# Side-chain substitutions in a nanobody against a PRC-barrel domain protein

The target was a PRC-barrel domain protein from Archaeoglobi.

Target sequence: MIGEISTLLGLKVYTDEGRYVGVVKDLVLDVENRRIKSLAISDYNKTLINSKAKGVLIPYRLVKAVGDIVIVKDVFKAKKEED

Starting nanobody, numbered sequentially rather than by an antibody scheme: QVQLVETGGGLVQPGGSLRLSCTASGFLLFLADSRWVRQAPGKGLEWLSGITALEGTTTYADSVKGRFTISRDNAKNTLYLQMNSLQPDDTAVYFCAADLGGGGRSPGTFSPSDYWGQGTQVTVSS

A model of the two together, with the target as the first chain:
Amino acid sequence: MIGEISTLLGLKVYTDEGRYVGVVKDLVLDVENRRIKSLAISDYNKTLINSKAKGVLIPYRLVKAVGDIVIVKDVFKAKKEED
Amino acid sequence: QVQLVETGGGLVQPGGSLRLSCTASGFLLFLADSRWVRQAPGKGLEWLSGITALEGTTTYADSVKGRFTISRDNAKNTLYLQMNSLQPDDTAVYFCAADLGGGGRSPGTFSPSDYWGQGTQVTVSS
């Protein structure tokens, strides 16, 4: 278990264009390689993520920065979301 | 929470066509490297085709190139495999699989740690 993993729980997630994405509720770990595979987010922005699931996985490779919030690469285009 | 569900399998005559669908929930297929894999009776798993996250670059195994087409509908969160010119040796259980953690550059790969559907049976028989 990585000791800093718990600091991600509860953080708000924004894109690098300032768009709100959601809240980190859980993490999916790659135990074999000792890394975070995905963020499980809740309370997510339905404009960006069209889903009925309670939680949605975001690949950790999209994370650009972690501090008081999590910043992810903005791959969430409105046309792609509606497409 | 995460689920992949394949549909569209069935019985088809040689030379026929089928379109398989794989609908995802709990993640966006647009953000995953996705693939189709099959298992013929008594044989191991065979990777057939892949489509990359974001860019949607498609790749195919030589055994299906020209006959099968992978595609992704991001609005429906659904992966497709169009299978044409089916032959008896295409008889297998067909699985979709998705990888959220790798930006893999090896299109012919799949892993037990991918998310997998339960599979759909395709039978090609006269």

All structures and binding outcomes described here were computed, not measured.

## 1. L100V

L100V, in CDR3, was predicted to be favorable for binding, and the variant replaced the starting design as the template, the best design so far. Valine lay against target L57 and P59, just as leucine had. Elsewhere, backbone hydrogen bonds from binder L31 to target R61 and from binder S113 to target K37 disappeared. The contacts did not explain the gain, although the shorter side chain may have fitted this nonpolar surface more easily.

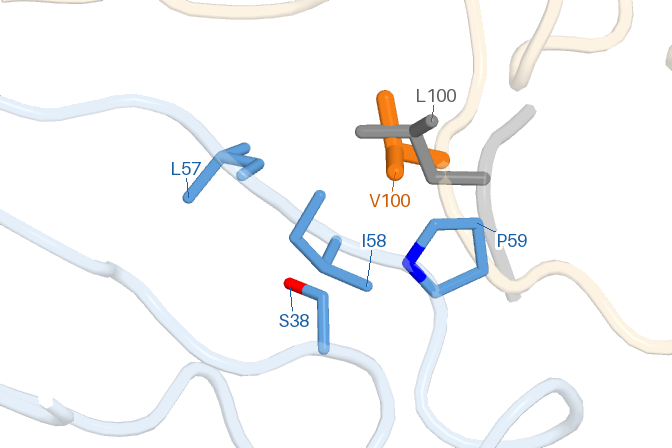
L100V beside target S38, L57, I58 and P59, with the old side chain in gray, the new one in orange and target residues in blue. Throughout, dashed lines are the polar contacts of just the one model drawn; the text counts only contacts that most of the models share.

## 2. F27W and Y115E

In the modelled complex, the variant with F27W in CDR1 and Y115E in CDR3 bound far less favorably than the template. Both original rings had rested on target L57, whereas the variant could not be placed reliably on the target. Added bulk at one position or a charge beside the leucine at the other could have been responsible. Neither substitution was kept.

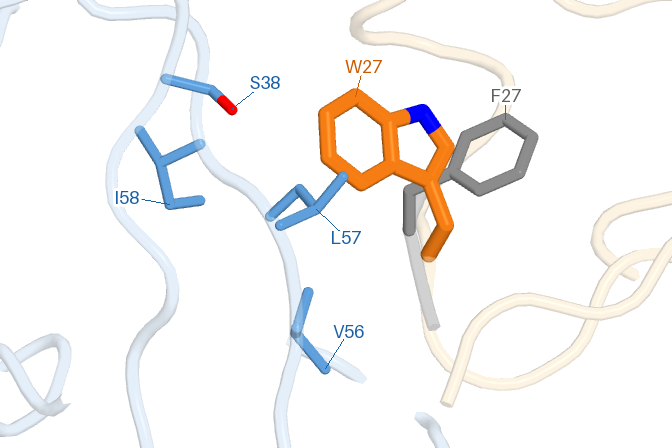
F27W, with the variant overlaid on the earlier design's pose, near target S38, V56, L57 and I58.

## 3. G26P and L28I

With G26P and L28I in CDR1, predicted binding was far weaker than for the template. Binder G26 had formed a main-chain hydrogen bond with the target strand at L57; proline only grazed target S51, A53 and V56. Binder I28 kept the leucine's contact with target I49 but not F76, and binder V2 and Y115 both left target L57. Proline lacks an amide hydrogen and restricts the backbone, so it plausibly disrupted the pairing, though its effect was not isolated.

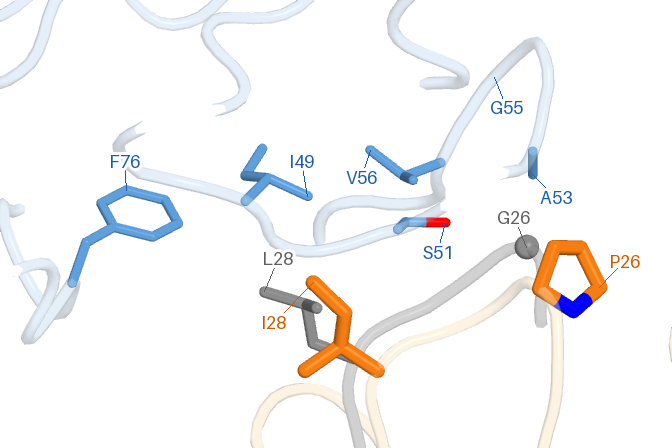
G26P and L28I with target I49, S51, A53, G55, V56 and F76.

## 4. V100F

The binder carrying V100F in CDR3 was predicted to underperform the template by a wide margin. Phenylalanine still covered target L57 and P59 and added a backbone hydrogen bond to R61. However, binder D99 lost its salt bridge with target K37, and binder G101 its backbone hydrogen bond to target R35. The large ring may have displaced its neighbors in the loop, and valine was retained.

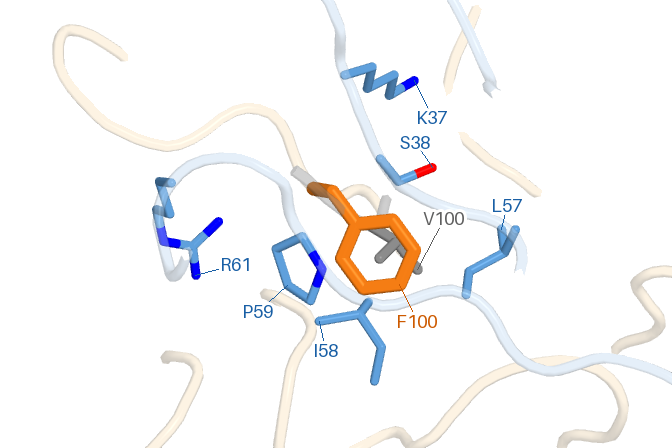
V100F among target K37, S38, L57, I58, P59 and R61.

## 5. A53W

The computed outcome for A53W in CDR2, relative to the template, was a gain. Alanine had scarcely reached target R61, whereas tryptophan lay against P59 and the helical residues R61 and L62. An indole offers a broad face to proline, leucine and arginine side chains, and it probably covered surface that a methyl group had left exposed. A53W joined L100V in the template.

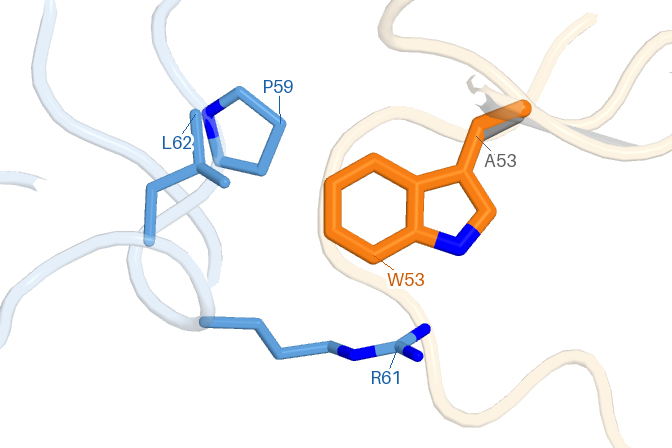
A53W beside target P59, R61 and L62.

## 6. G26K and F27Y

The effect of G26K and F27Y, both in CDR1, on predicted binding was strongly detrimental. Lysine lost the glycine's main-chain bond with target L57 and only brushed that region, while tyrosine met L57 more lightly than phenylalanine had. Binder V2 also left L57, and a new backbone hydrogen bond from binder G101 to target R61 did not compensate. As with proline, the result suggested that the pairing depended on glycine, although a second substitution again clouded the attribution.

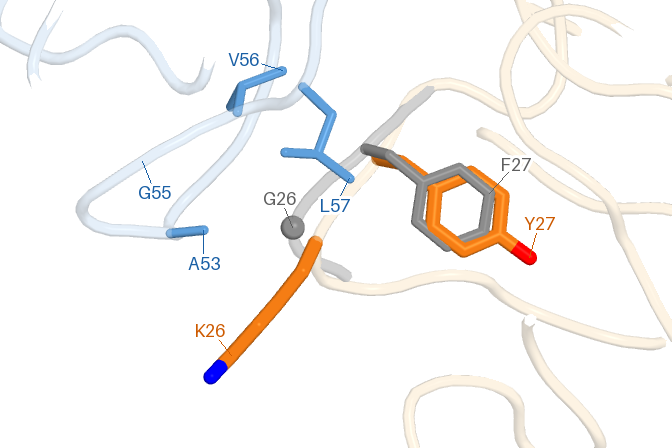
G26K and F27Y near target A53, G55, V56 and L57.

## 7. W53I

W53I, in CDR2, was predicted to be unfavorable for binding. Isoleucine maintained contact with target P59 and R61 but did not reach L62. Hydrophobic character alone therefore seemed insufficient here, perhaps because a branched aliphatic group lacks the flat face of a ring. The template kept its tryptophan.

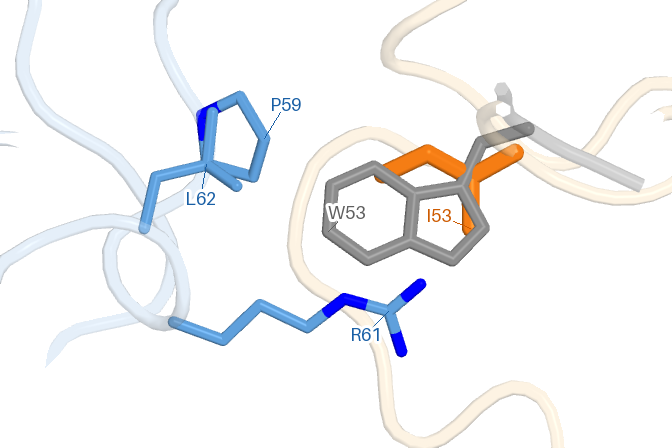
W53I with target P59, R61 and L62.

## 8. F30I and L31A

In the modelled complex, the variant with F30I and L31A in CDR1 bound far less favorably than the template. The partners were preserved, with binder I30 on target V75 and binder A31 on target P59 and L62. Target R61 even gained a backbone hydrogen bond from binder A31 and a salt bridge with binder D33, although binder W53 came away from target P59. The smaller side chains presumably buried less nonpolar surface, a cost that the new polar contacts did not repay.

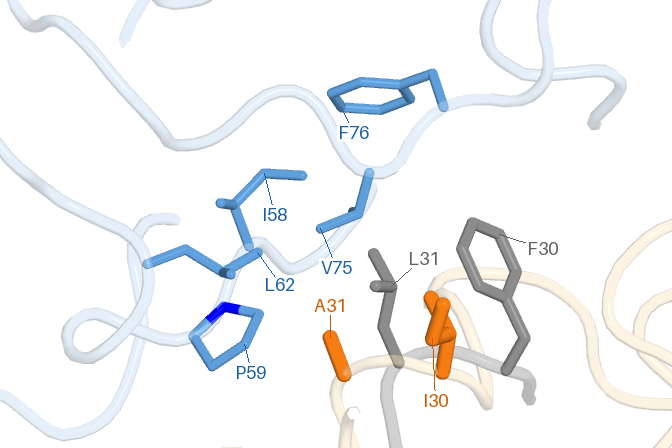
F30I and L31A beside target I58, P59, L62, V75 and F76.

## 9. F30Y and D99E

With F30Y in CDR1 and D99E in CDR3, the variant was predicted to bind more strongly than the template. Where phenylalanine had touched target V75, tyrosine lay along F76 and K77 in the same loop and hydrogen-bonded to the K77 backbone. Glutamate preserved the aspartate's salt bridge with target K37 and, being one methylene longer, also packed against that lysine. Binder G101 gained a backbone hydrogen bond to target R61. Either substitution could have supplied the benefit, and both entered the template.

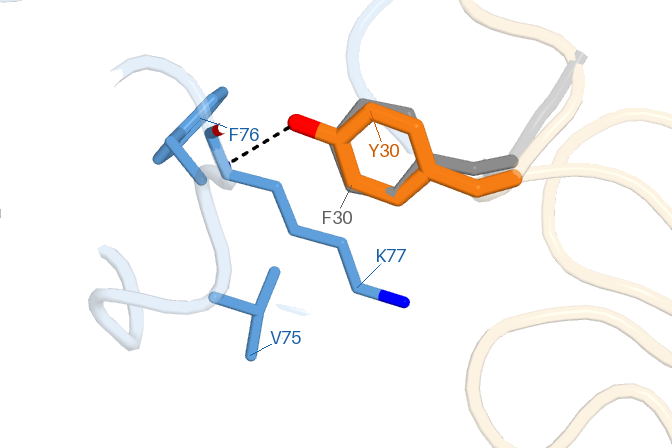
F30Y alongside target V75, F76 and K77.

## 10. W53A

The binder carrying the CDR2 reversion W53A underperformed the template in predicted binding. The tryptophan's packing against target P59, R61 and L62 shrank to a glancing contact with R61. Binder L31 also lost target L62, and binder G101 its bond to target R61. The ring thus still mattered in the updated template, possibly in part by steadying nearby contacts.

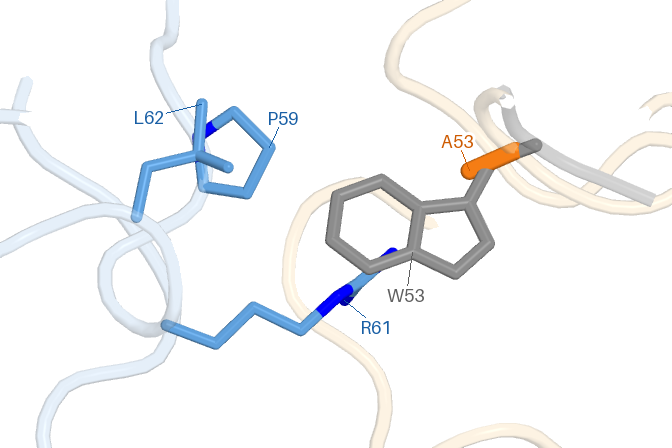
W53A near target P59, R61 and L62.

## 11. G101S and G103D

Against the template, the computed outcome for G101S and G103D in CDR3 was a loss. Serine settled against target K37 and gave up the glycine's backbone bond to R61, while aspartate turned a marginal contact with R61 into closer packing. Binder E99 no longer packed against target K37, nor binder W53 against target P59. Placing an acid near the arginine was not enough, perhaps because the loop needed the freedom of one or both glycines.

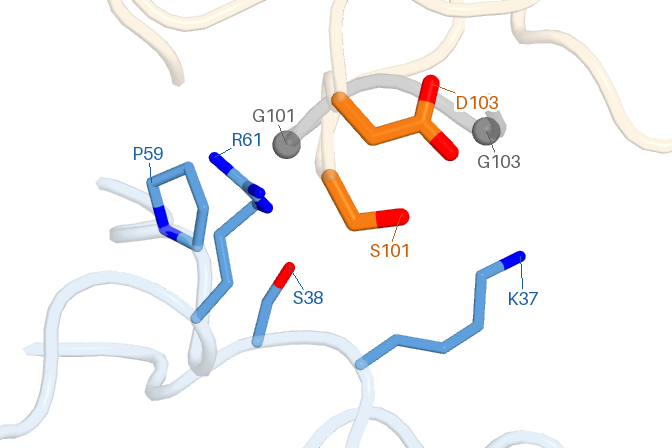
G101S and G103D with target K37, S38, P59 and R61.

## 12. W53Y

The effect of W53Y, in CDR2, on predicted binding was roughly neutral. Tyrosine kept the contact with target R61 but not those with P59 and L62. Since isoleucine had retained P59 as well and still lost ground, an aromatic face against the arginine may have mattered more than the breadth of contact. With no clear advantage to tyrosine, tryptophan stayed.

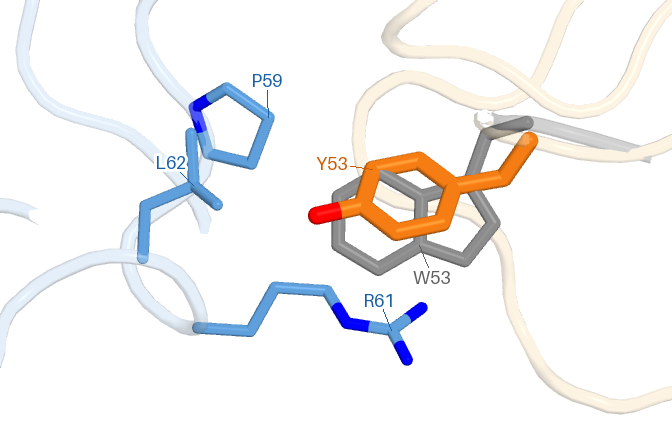
W53Y beside target P59, R61 and L62.

## 13. Y30F and V100L

Together, the reversions Y30F in CDR1 and V100L in CDR3 were predicted to be unfavorable. Phenylalanine, lacking the hydroxyl, returned to target V75 and lost the contacts with F76 and K77, including the hydrogen bond. Leucine still met target L57 and P59, but binder E99 lost both its packing and its salt bridge with target K37, and binder W53 left target P59. The result agreed with the earlier gains without showing which reversion cost more.

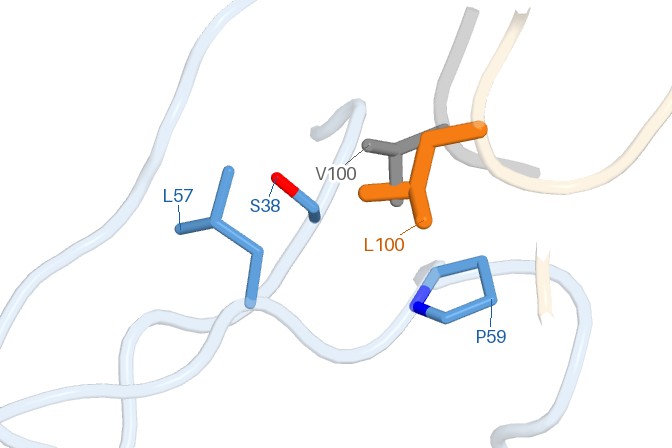
V100L with target S38, L57 and P59.

## 14. F27T

In the modelled complex, the CDR1 variant F27T bound less favorably than the template. Both residues made only slight contact with target V56 and L57. Binder L28 gained contact with target V56, and the backbone bond of binder G101 switched from target R61 to R35. The direct contacts offered no explanation, though the ring may have helped to shape CDR1.

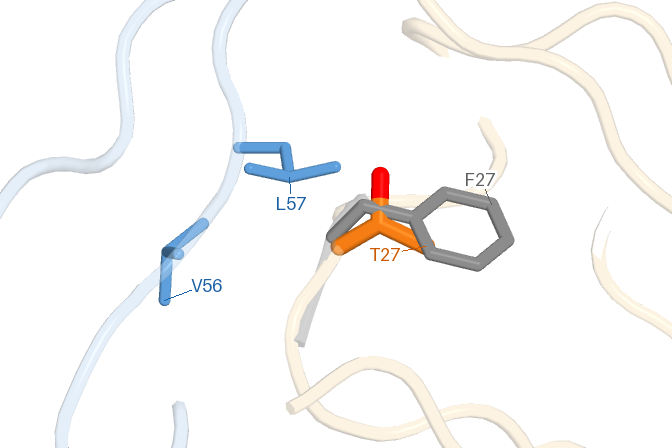
F27T near target V56 and L57.

## 15. L31Y

With L31Y in CDR1, predicted binding was far weaker than for the template. Leucine had sat against target P59 and L62, but the variant yielded no dependable arrangement of the complex, so its contacts could not be read. A longer, rigid side chain with a polar tip may have been too much for this nonpolar site.

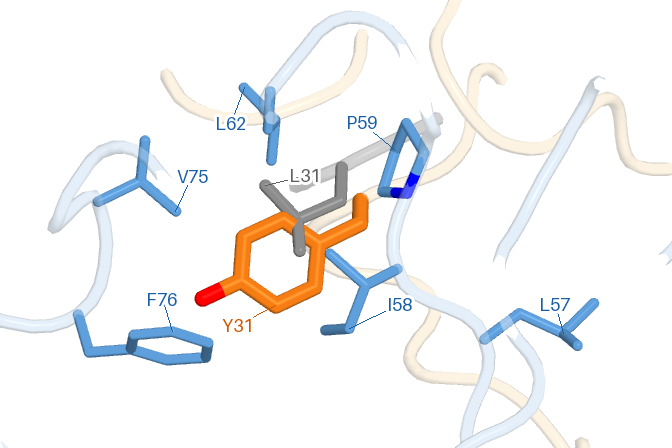
L31Y with target L57, I58, P59, L62, V75 and F76.

## 16. Y30Q and W53Q

The binder carrying Y30Q in CDR1 and W53Q in CDR2 was predicted to fall far short of the template. Binder Q30 hydrogen-bonded to the backbone of target V75 but abandoned F76 and K77, and binder Q53 only skimmed target P59. The backbone bond of binder G101 again moved from target R61 to R35. Flexible polar amides apparently could not replace the packing of the two rings, though their separate costs were unknown.

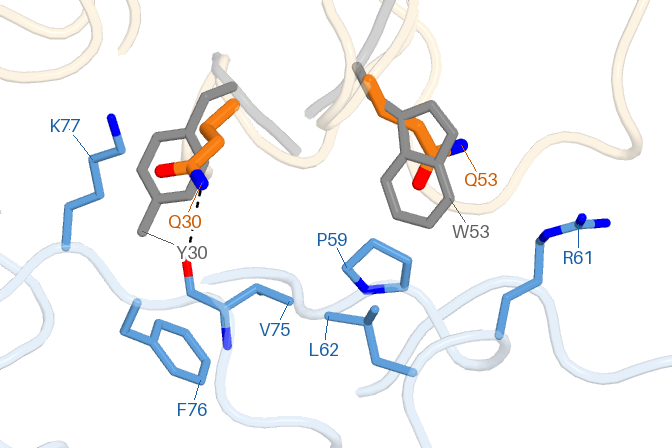
Y30Q and W53Q with target P59, R61, L62, V75, F76 and K77.

## The resulting design and the preferences of the target

The best design was variant 9, which carried F30Y, A53W, D99E and L100V. It was predicted to bind far better than the starting nanobody, and its interface was modelled with confidence, although binder R72 lay near the like charge of target K77.

Final sequence: QVQLVETGGGLVQPGGSLRLSCTASGFLLYLADSRWVRQAPGKGLEWLSGITWLEGTTTYADSVKGRFTISRDNAKNTLYLQMNSLQPDDTAVYFCAAEVGGGGRSPGTFSPSDYWGQGTQVTVSS

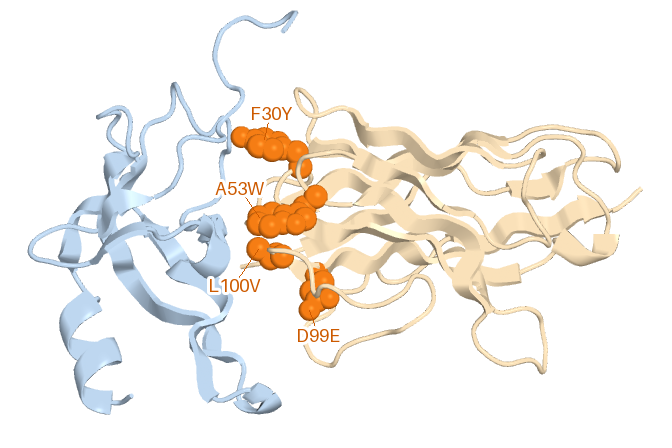
The whole final complex, with the target in pale blue, the binder in pale orange and side chains that differ from the start as orange spheres.

The predictions favored a binder that covered target L57, P59 and L62 with nonpolar side chains of well-matched size. Binder V2, V100 and Y115 gathered on target L57, while binder G26 paired with its backbone. Valine was preferred to leucine or phenylalanine at binder position 100, and leucine fared best at 31. Position 53 favored an aromatic ring, tryptophan or tyrosine, against target R61.

Around this core, binder L28 met target I49 and F76, and binder L54 met target V75. The predictions also favored the combination of tyrosine at binder position 30, bonded to the backbone of target K77, and glutamate at 99, paired with target K37.

They disfavored the aromatic residues tried at binder positions 31 and 100, alanine or isoleucine at 53, and threonine at 27. On the less direct evidence of paired substitutions, they also argued against replacing G26, Y115 or the glycines at 101 and 103, and against exchanging the rings at 30 and 53 for flexible polar side chains.